The target was UPF0102 protein A3G24_03390, from bacteria.

Target sequence: MNRRGEAAESLAAAFLQARGLTVTERNYRCRFGEIDIVARDGATLVFVEVRRRKSDAFGGPAESITAAKRAKIIRAARHYLSRRRSAPPCRFDAVLIHGEPPRIEWIRNAFGE

Starting minibinder sequence: NPELLEENARRGLLTVEEILRMLPPLPRQMVQKMIEMERSGDSEGLRKLRKEYAQYLKDQAEGYERKMNQ

Predicted complex (target, then binder):
Amino acid sequence: MNRRGEAAESLAAAFLQARGLTVTERNYRCRFGEIDIVARDGATLVFVEVRRRKSDAFGGPAESITAAKRAKIIRAARHYLSRRRSAPPCRFDAVLIHGEPPRIEWIRNAFGE
Amino acid sequence: NPELLEENARRGLLTVEEILRMLPPLPRQMVQKMIEMERSGDSEGLRKLRKEYAQYLKDQAEGYERKMNQ
Repeated sequence: MNRRGEAAESLAAAFLQARGLTVTERNYRCRFGEIDIVARDGATLVFVEVRRRKSDAFGGPAESITAAKRAKIIRAARHYLSRRRSAPPCRFDAVLIHGEPPRIEWIRNAFGE
Repeated sequence: NPELLEENARRGLLTVEEILRMLPPLPRQMVQKMIEMERSGDSEGLRKLRKEYAQYLKDQAEGYERKMNQ
């Protein structure tokens, strides 16, 4: 089965690697939700949402992620963390991919607390 | 429009080409090929290469952990 936009998630992972992060897991899924990419930025665990917009408009920031979607990502992250013996510092980022040809925007601390 | 140029610079937008130039040759080639496979409709090739790239990233992450533990 092939899904539209599968290269976009790989491009996001490549971008994060190019920025010095270590991508440790992709497509983490549990009953509460899904996390597109799990990465490390030094000691900080980073949960990344990847969004693809086909329009080349540049005025669509990360707030387009709905509150319901954010809640699911946070719950999935808590489930991911519950499997570890310690809770490292963590944050939630977004990688936005705009238009054609694609342009990549990285928003650190896009949501959560 | 200078305001748009300033906004793009502040947001740090990158092109695919700029990202690829930052990568070592192997992941660069893999990502380039995945983009081409998607454009050409090669769904089977894309699926297989996506799995290979995911494994590459996992191997890189495991190698990084070993270095940090020394």

All structures and binding changes described here were predicted by computation, and none was confirmed by measurement.

The first mutant was L13H/E38T/R50H, and its predicted hold on the target was looser. In the starting binder, loop residue Leu13 had touched target Glu105, Glu38 in helix 3 had met target Ala7, and Arg50 in helix 4 had lain against target Glu6. The mutant could not be placed reliably on the target, and no single change could be blamed.

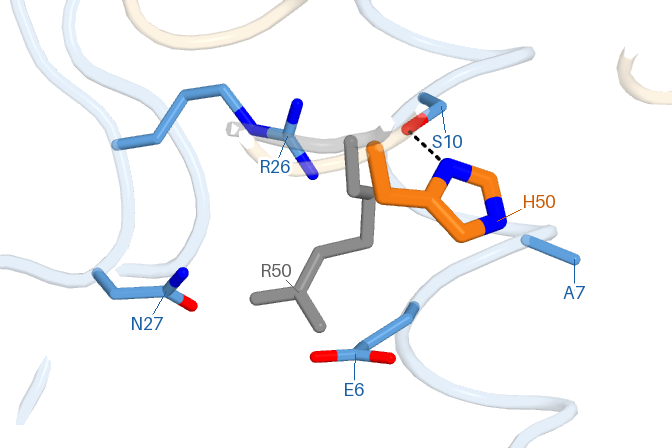
R50H near target Glu6, Ser10 and Arg26, with the old side chain gray, the new one orange and target residues blue. The close-ups each come from a single predicted structure, whose polar contacts are dashed; the discussion ignores those that don't recur across predictions.

L57M was predicted to impair binding. Leu57, in binder helix 4, had rested on target Val23. Methionine is also hydrophobic but is longer and more flexible, so it may have fitted less well, although the complex was too uncertain to show this.

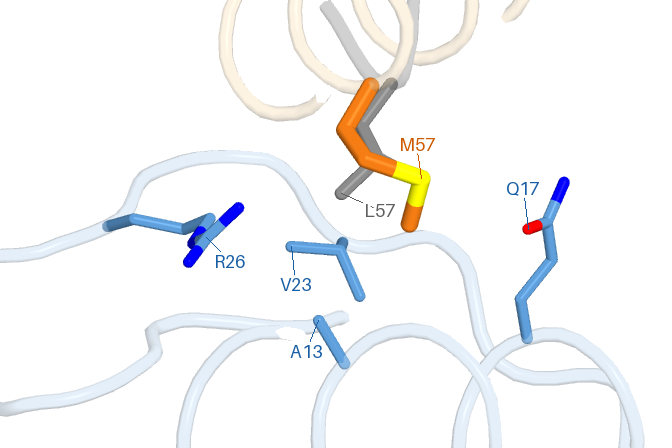
L57M near target Gln17, Val23 and Arg26.

The I19Y/R50N/Y64E mutant was predicted to bind less strongly. In binder helix 2, Tyr19 kept isoleucine's contacts with target Phe15 and Ile104, reached Leu11, and hydrogen-bonded to the target backbone. Asn50 formed hydrogen bonds to target Ser10 and Arg26, while position 64 lost target Arg40. Binder Leu14 also left target Phe15, and binder Tyr56 lost its bond to target Gln17. The new hydrogen bonds apparently did not repay these losses.

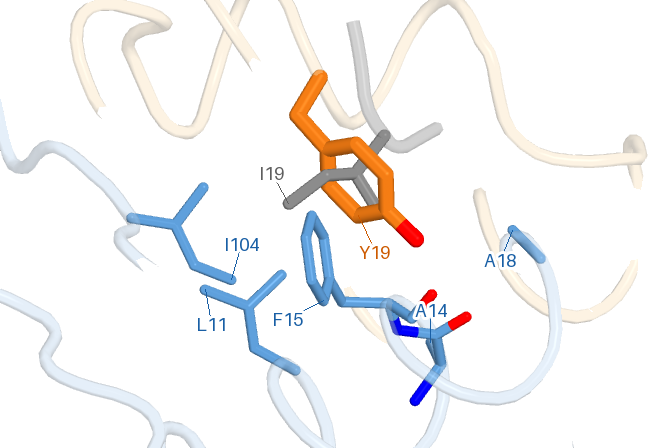
I19Y near target Leu11, Phe15 and Ile104.

Once N8Y/E38Y/Y53S was made, the predicted interaction was severely undermined, and no dependable complex emerged. Binder Asn8 had made no steady contact, but Tyr53 in helix 4 had covered target Ser10 and Ala14. Serine is too small to replace that ring, a plausible cause, though crowding by Tyr38 near target Ala7 was also possible.

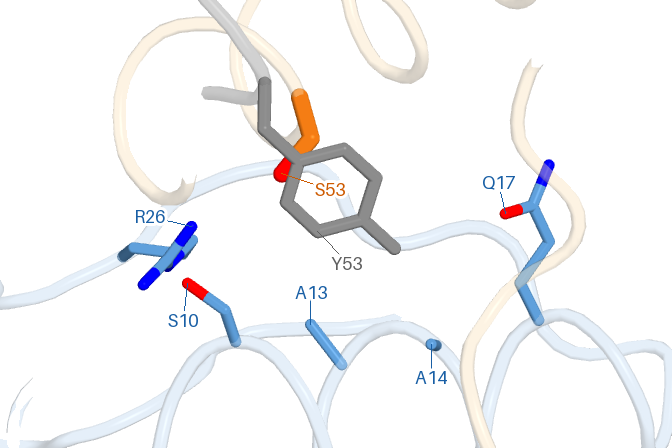
Y53S near target Ser10, Ala14 and Gln17, with the mutant laid onto the earlier design's pose.

Given R50F, the mutant was expected to surpass the starting design in binding. Binder Arg50 had touched target Glu6 but stood close to the like charge of target Arg26. Phenylalanine removed that charge and lay against target Arg3, Glu6 and Ala7. Relief of repulsion and broader packing probably both helped, since the earlier mutants with polar replacements here had not improved. R50F became the best design so far.

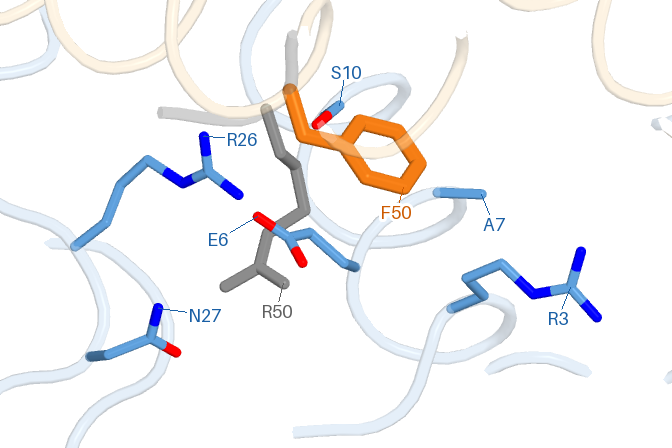
R50F near target Arg3, Glu6, Ala7 and Arg26.

The next mutant added S43T/L46F/L57Q, all in helix 4, and its predicted hold was much looser. Thr43 kept serine's hydrogen bond to target Arg3. Phe46 spread over target Arg3, Glu6 and Ala7, where leucine had only grazed Arg3, and Gln57 stayed on target Val23 while bonding to Arg26. Binder Tyr64 lost target Thr22 and Gly42, but the contacts did not readily explain so large a decline.

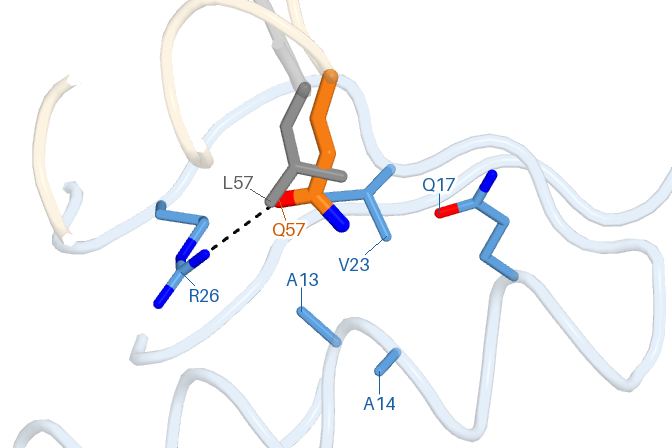
L57Q near target Gln17, Val23 and Arg26.

S43T/F50R/K67R was predicted to weaken binding. The restored binder Arg50 formed a salt bridge with target Glu9 and a hydrogen bond to Asn27, but it again approached Arg26 and gave up the ring's contacts with Arg3 and Ala7. Binder Thr43 lost target Arg3, and position 67 made no steady contact with either side chain. The result was consistent with a preference for phenylalanine at position 50.

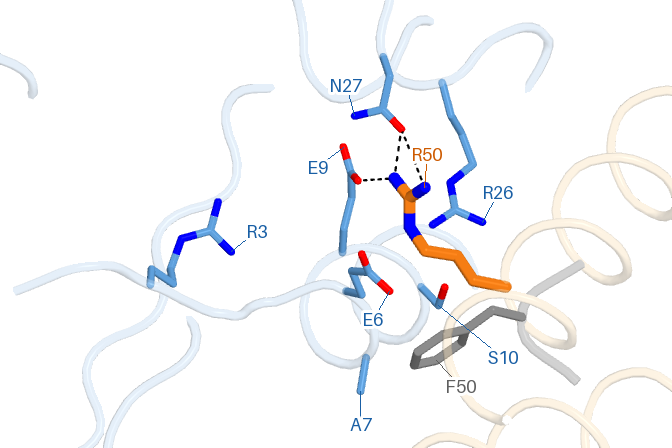
F50R near target Glu6, Glu9, Arg26 and Asn27.

The L13G/S43T/L46F mutant was computed to bind more strongly, and it became the best design so far. Binder Leu13 had touched target Phe58, Arg103 and Glu105, whereas Gly13 made a backbone hydrogen bond to Arg103, perhaps aided by its flexibility. Thr43 bonded to target Arg3, and Phe46 again covered Arg3, Glu6 and Ala7. Those two changes had also appeared in a much poorer mutant, so the difference lay in adding Gly13, keeping Leu57, or both.

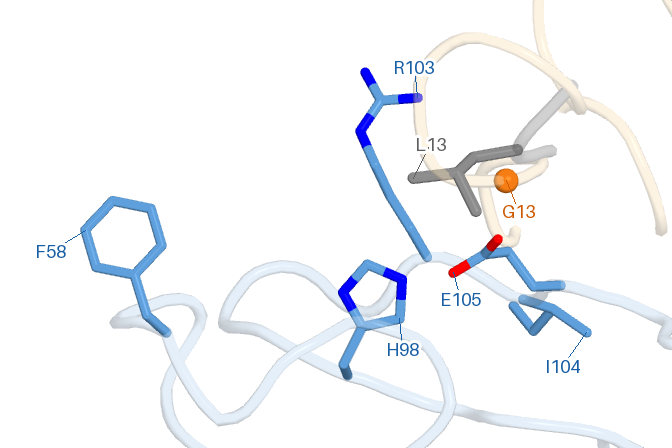
L13G near target Phe58, Arg103 and Glu105.

Once I19V/A54I/L57Q/Y64F was made, the modelled interaction was strengthened, and all four changes were carried forward. Binder Val19 retained target Ala14 and Phe15 but no longer reached Ile104. Ile54 leaned on target Arg26, which alanine had scarcely reached, and Gln57 exchanged contact with Val23 for a hydrogen bond to Arg26. Phe64 lost tyrosine's hydrogen bond but lay against target Thr22 and Arg40. No change could be credited alone, though Gln57 was evidently acceptable in this company.

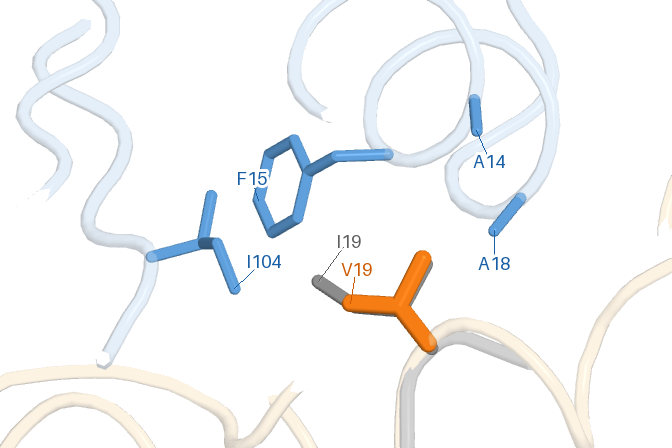
I19V near target Ala14, Phe15 and Ile104.

Given Q60G, the mutant was expected to fall far short of the best design so far, and its position on the target became uncertain. Binder Gln60 had only brushed target Gln17 and Thr22, so lost contact seemed an insufficient reason. Glycine favors helices poorly and may have destabilized helix 4.

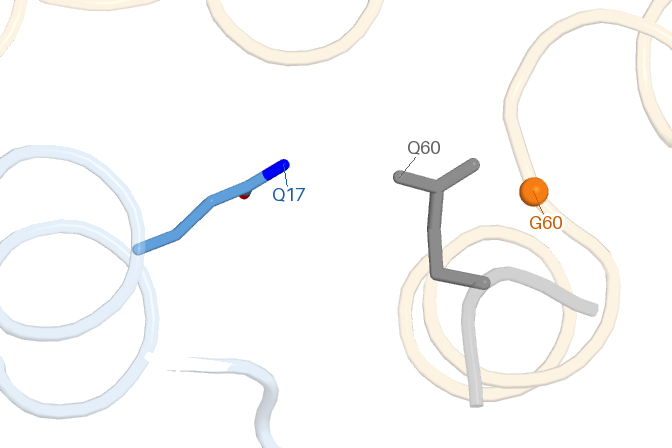
Q60G near target Gln17.

The change V16I left the predicted hold much looser. Val16, in binder helix 2, had nestled against target Leu11 and Pro102. Isoleucine adds only a methylene group, yet no reliable arrangement was found, suggesting that the site had little spare room.

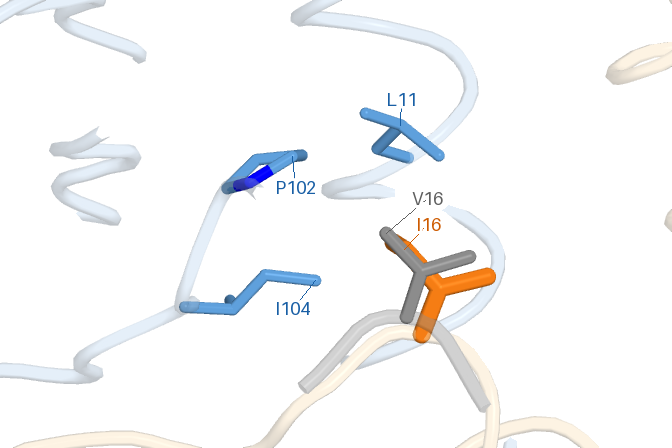
V16I near target Leu11, Pro102 and Ile104.

R10K/L26K/E65D was predicted to improve binding, and this mutant became the best design so far. Binder positions 10 and 26 made no steady contact before or after, and the shorter Asp65 lost glutamate's salt bridge to target Arg40. Elsewhere, binder Pro27 gained target Gln17 and binder Ile35 gained target Leu11, while binder Gly12 lost its bond to target His98. The benefit may have been indirect, as the changed residues' own contacts did not explain it.

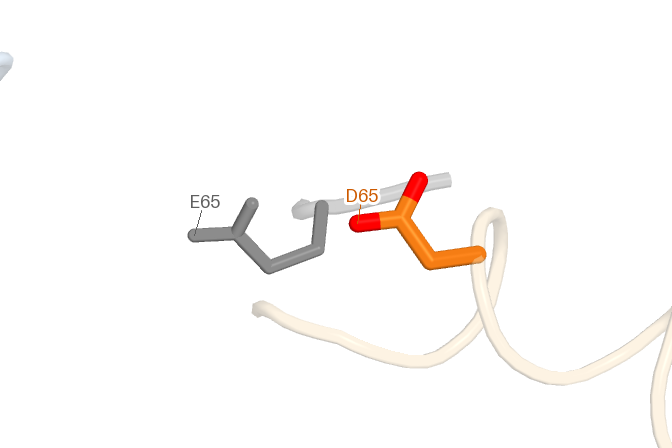
E65D with the old binder laid onto the new pose and no target residue close enough to be drawn.

The Y53K mutant was predicted to bind far less strongly and gave no trustworthy complex. Binder Tyr53 had rested on target Ala13 and Gln17 and hydrogen-bonded to the latter. Lysine, like the serine tried earlier, lacks a broad, flat ring, which this part of the target helix appeared to favor.

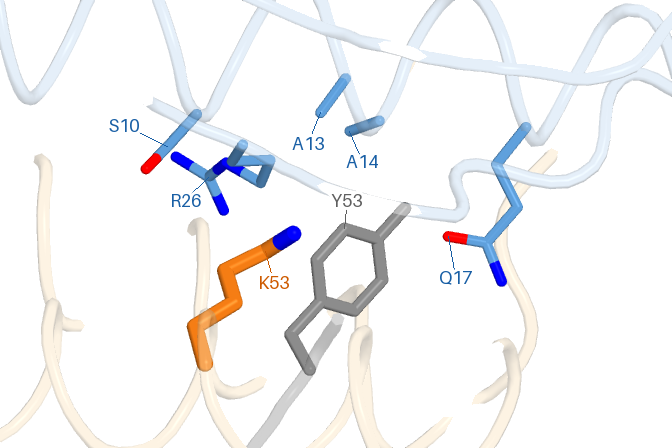
Y53K near target Ala13, Ala14 and Gln17.

Once V31I was made, the predicted interaction was greatly undermined. Val31, in binder helix 3, had touched target Ala14, and isoleucine reached Ser10 and Leu11 as well. However, the binder shifted: its Leu23 left target Gln17 and Ala18, and its Val19 moved from target Ala14 to Leu11 and Ile104. The extra bulk seemed to wedge a closely fitted surface out of place.

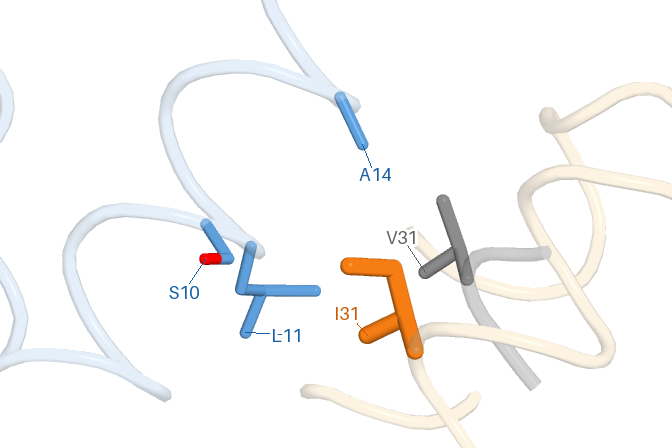
V31I near target Ser10, Leu11 and Ala14.

Given N1V/V16D/E38D/R47L, binding was expected to fall well below that of the best design so far. Binder Asn1 had made no steady contact, but Asp16 put a charge where valine had met target Leu11, and Leu47 could not keep arginine's salt bridge to target Glu6. Asp38 shortened a residue that had engaged target Arg3 and Ala7. With no credible placement, these possible causes could not be separated.

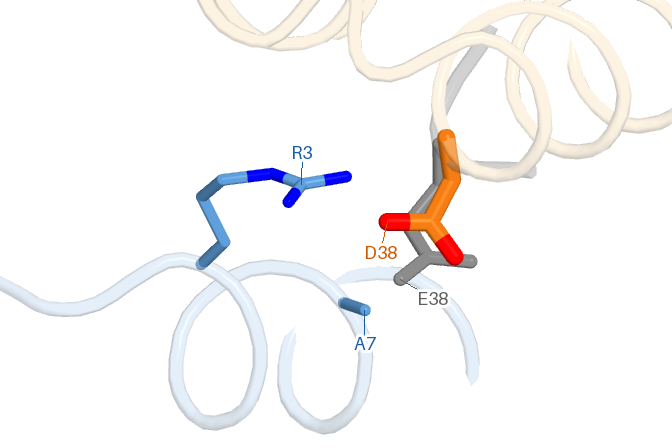
E38D near target Arg3 and Ala7, with the mutant laid onto the earlier design's pose.

Another mutant carried V16A/P27W/F46L/I54T, and its predicted hold was much looser. The changes shrank binder side chains that had met target Leu11 (Val16), Glu6, Ala7 and Ser10 (Phe46), and Val23 and Thr24 (Ile54). A bulky tryptophan also replaced the proline beside target Gln17. Lost packing or crowding could have been responsible, but the complex was too poorly defined to tell.

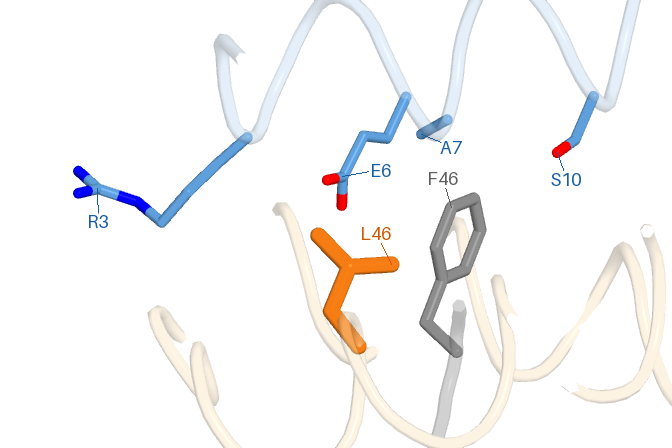
F46L near target Glu6, Ala7 and Ser10.

L23M/E38K/I54H was expected to impair binding severely, and it produced no convincing complex. Binder loop residue Leu23 had lain against target Gln17 and Ala18. Lys38 brought a positive charge toward target Arg3, and His54 put a polar ring where isoleucine had met target Val23. Any of these could have contributed.

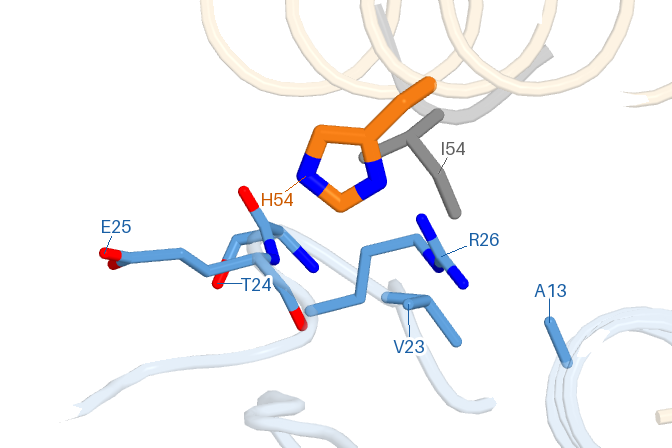
I54H near target Val23, Thr24 and Arg26, with the mutant laid onto the earlier design's pose.

The L5K/N8D/L23Q/G41A mutant was predicted to bind much less strongly, and it could not be positioned with confidence. Binder Leu5 and Asn8 had made no steady contact, and Gly41 had only skimmed target Arg3. Polar Gln23 may have suited target Ala18 poorly, or alanine may have strained the loop at position 41.

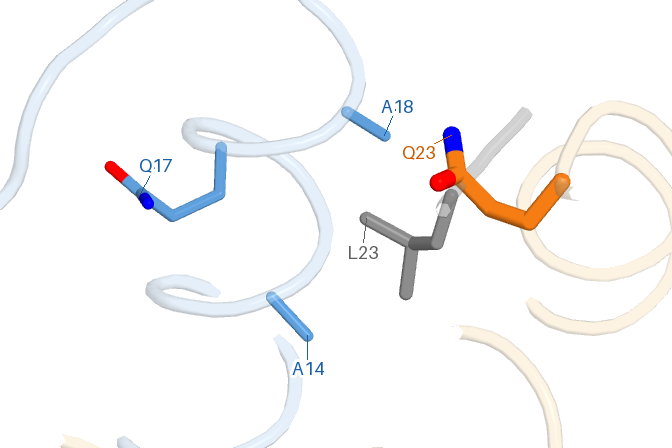
L23Q near target Ala14, Gln17 and Ala18.

The best design overall carried R10K/L13G/I19V/L26K/S43T/L46F/R50F/A54I/L57Q/Y64F/E65D. It was predicted to bind far better than the starting design, with a confidently modelled interface.

Final sequence: NPELLEENAKRGGLTVEEVLRMLPPKPRQMVQKMIEMERSGDTEGFRKLFKEYIQYQKDQAEGFDRKMNQ

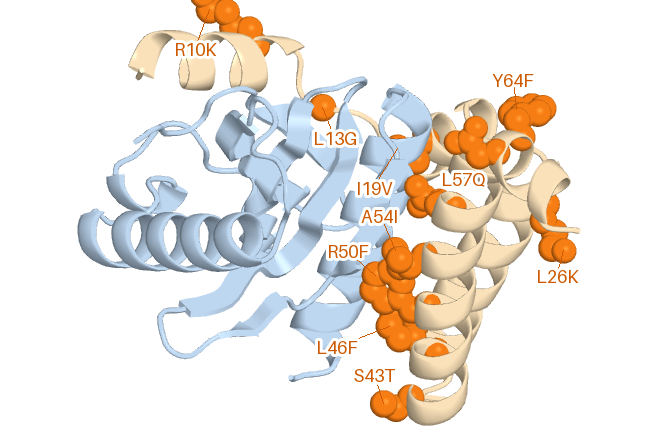
The final complex, with the target pale blue, the binder pale orange and the side chains that differ from the start as orange spheres.

The predictions favored a binder that covered the target helix from Arg3 to Ala18 with closely fitted, mostly nonpolar side chains. Aromatic rings at binder positions 46, 50 and 53 lined this helix, with the clearest support for Phe50 and Tyr53. Valines at 16, 19 and 31, together with Leu14 and Leu23, met the patch formed by target Leu11, Ala14, Phe15 and Ala18. At the edges, binder Gly13 and Leu14 made backbone hydrogen bonds to target Arg103 and Ile104, while Ile54 and Gln57 engaged target Val23. Binder Glu38 and Thr43 bonded to target Arg3, and Arg47 paired with target Glu6, although these polar contacts were never tested singly.

The predictions disfavored arginine at binder position 50 beside target Arg26, loss of the ring at 53, even slight enlargement at 16 or 31, methionine at 57, and glycine at 60 within helix 4. Additional contacts or hydrogen bonds were not enough by themselves, and they appeared useful only when the surrounding fit was preserved.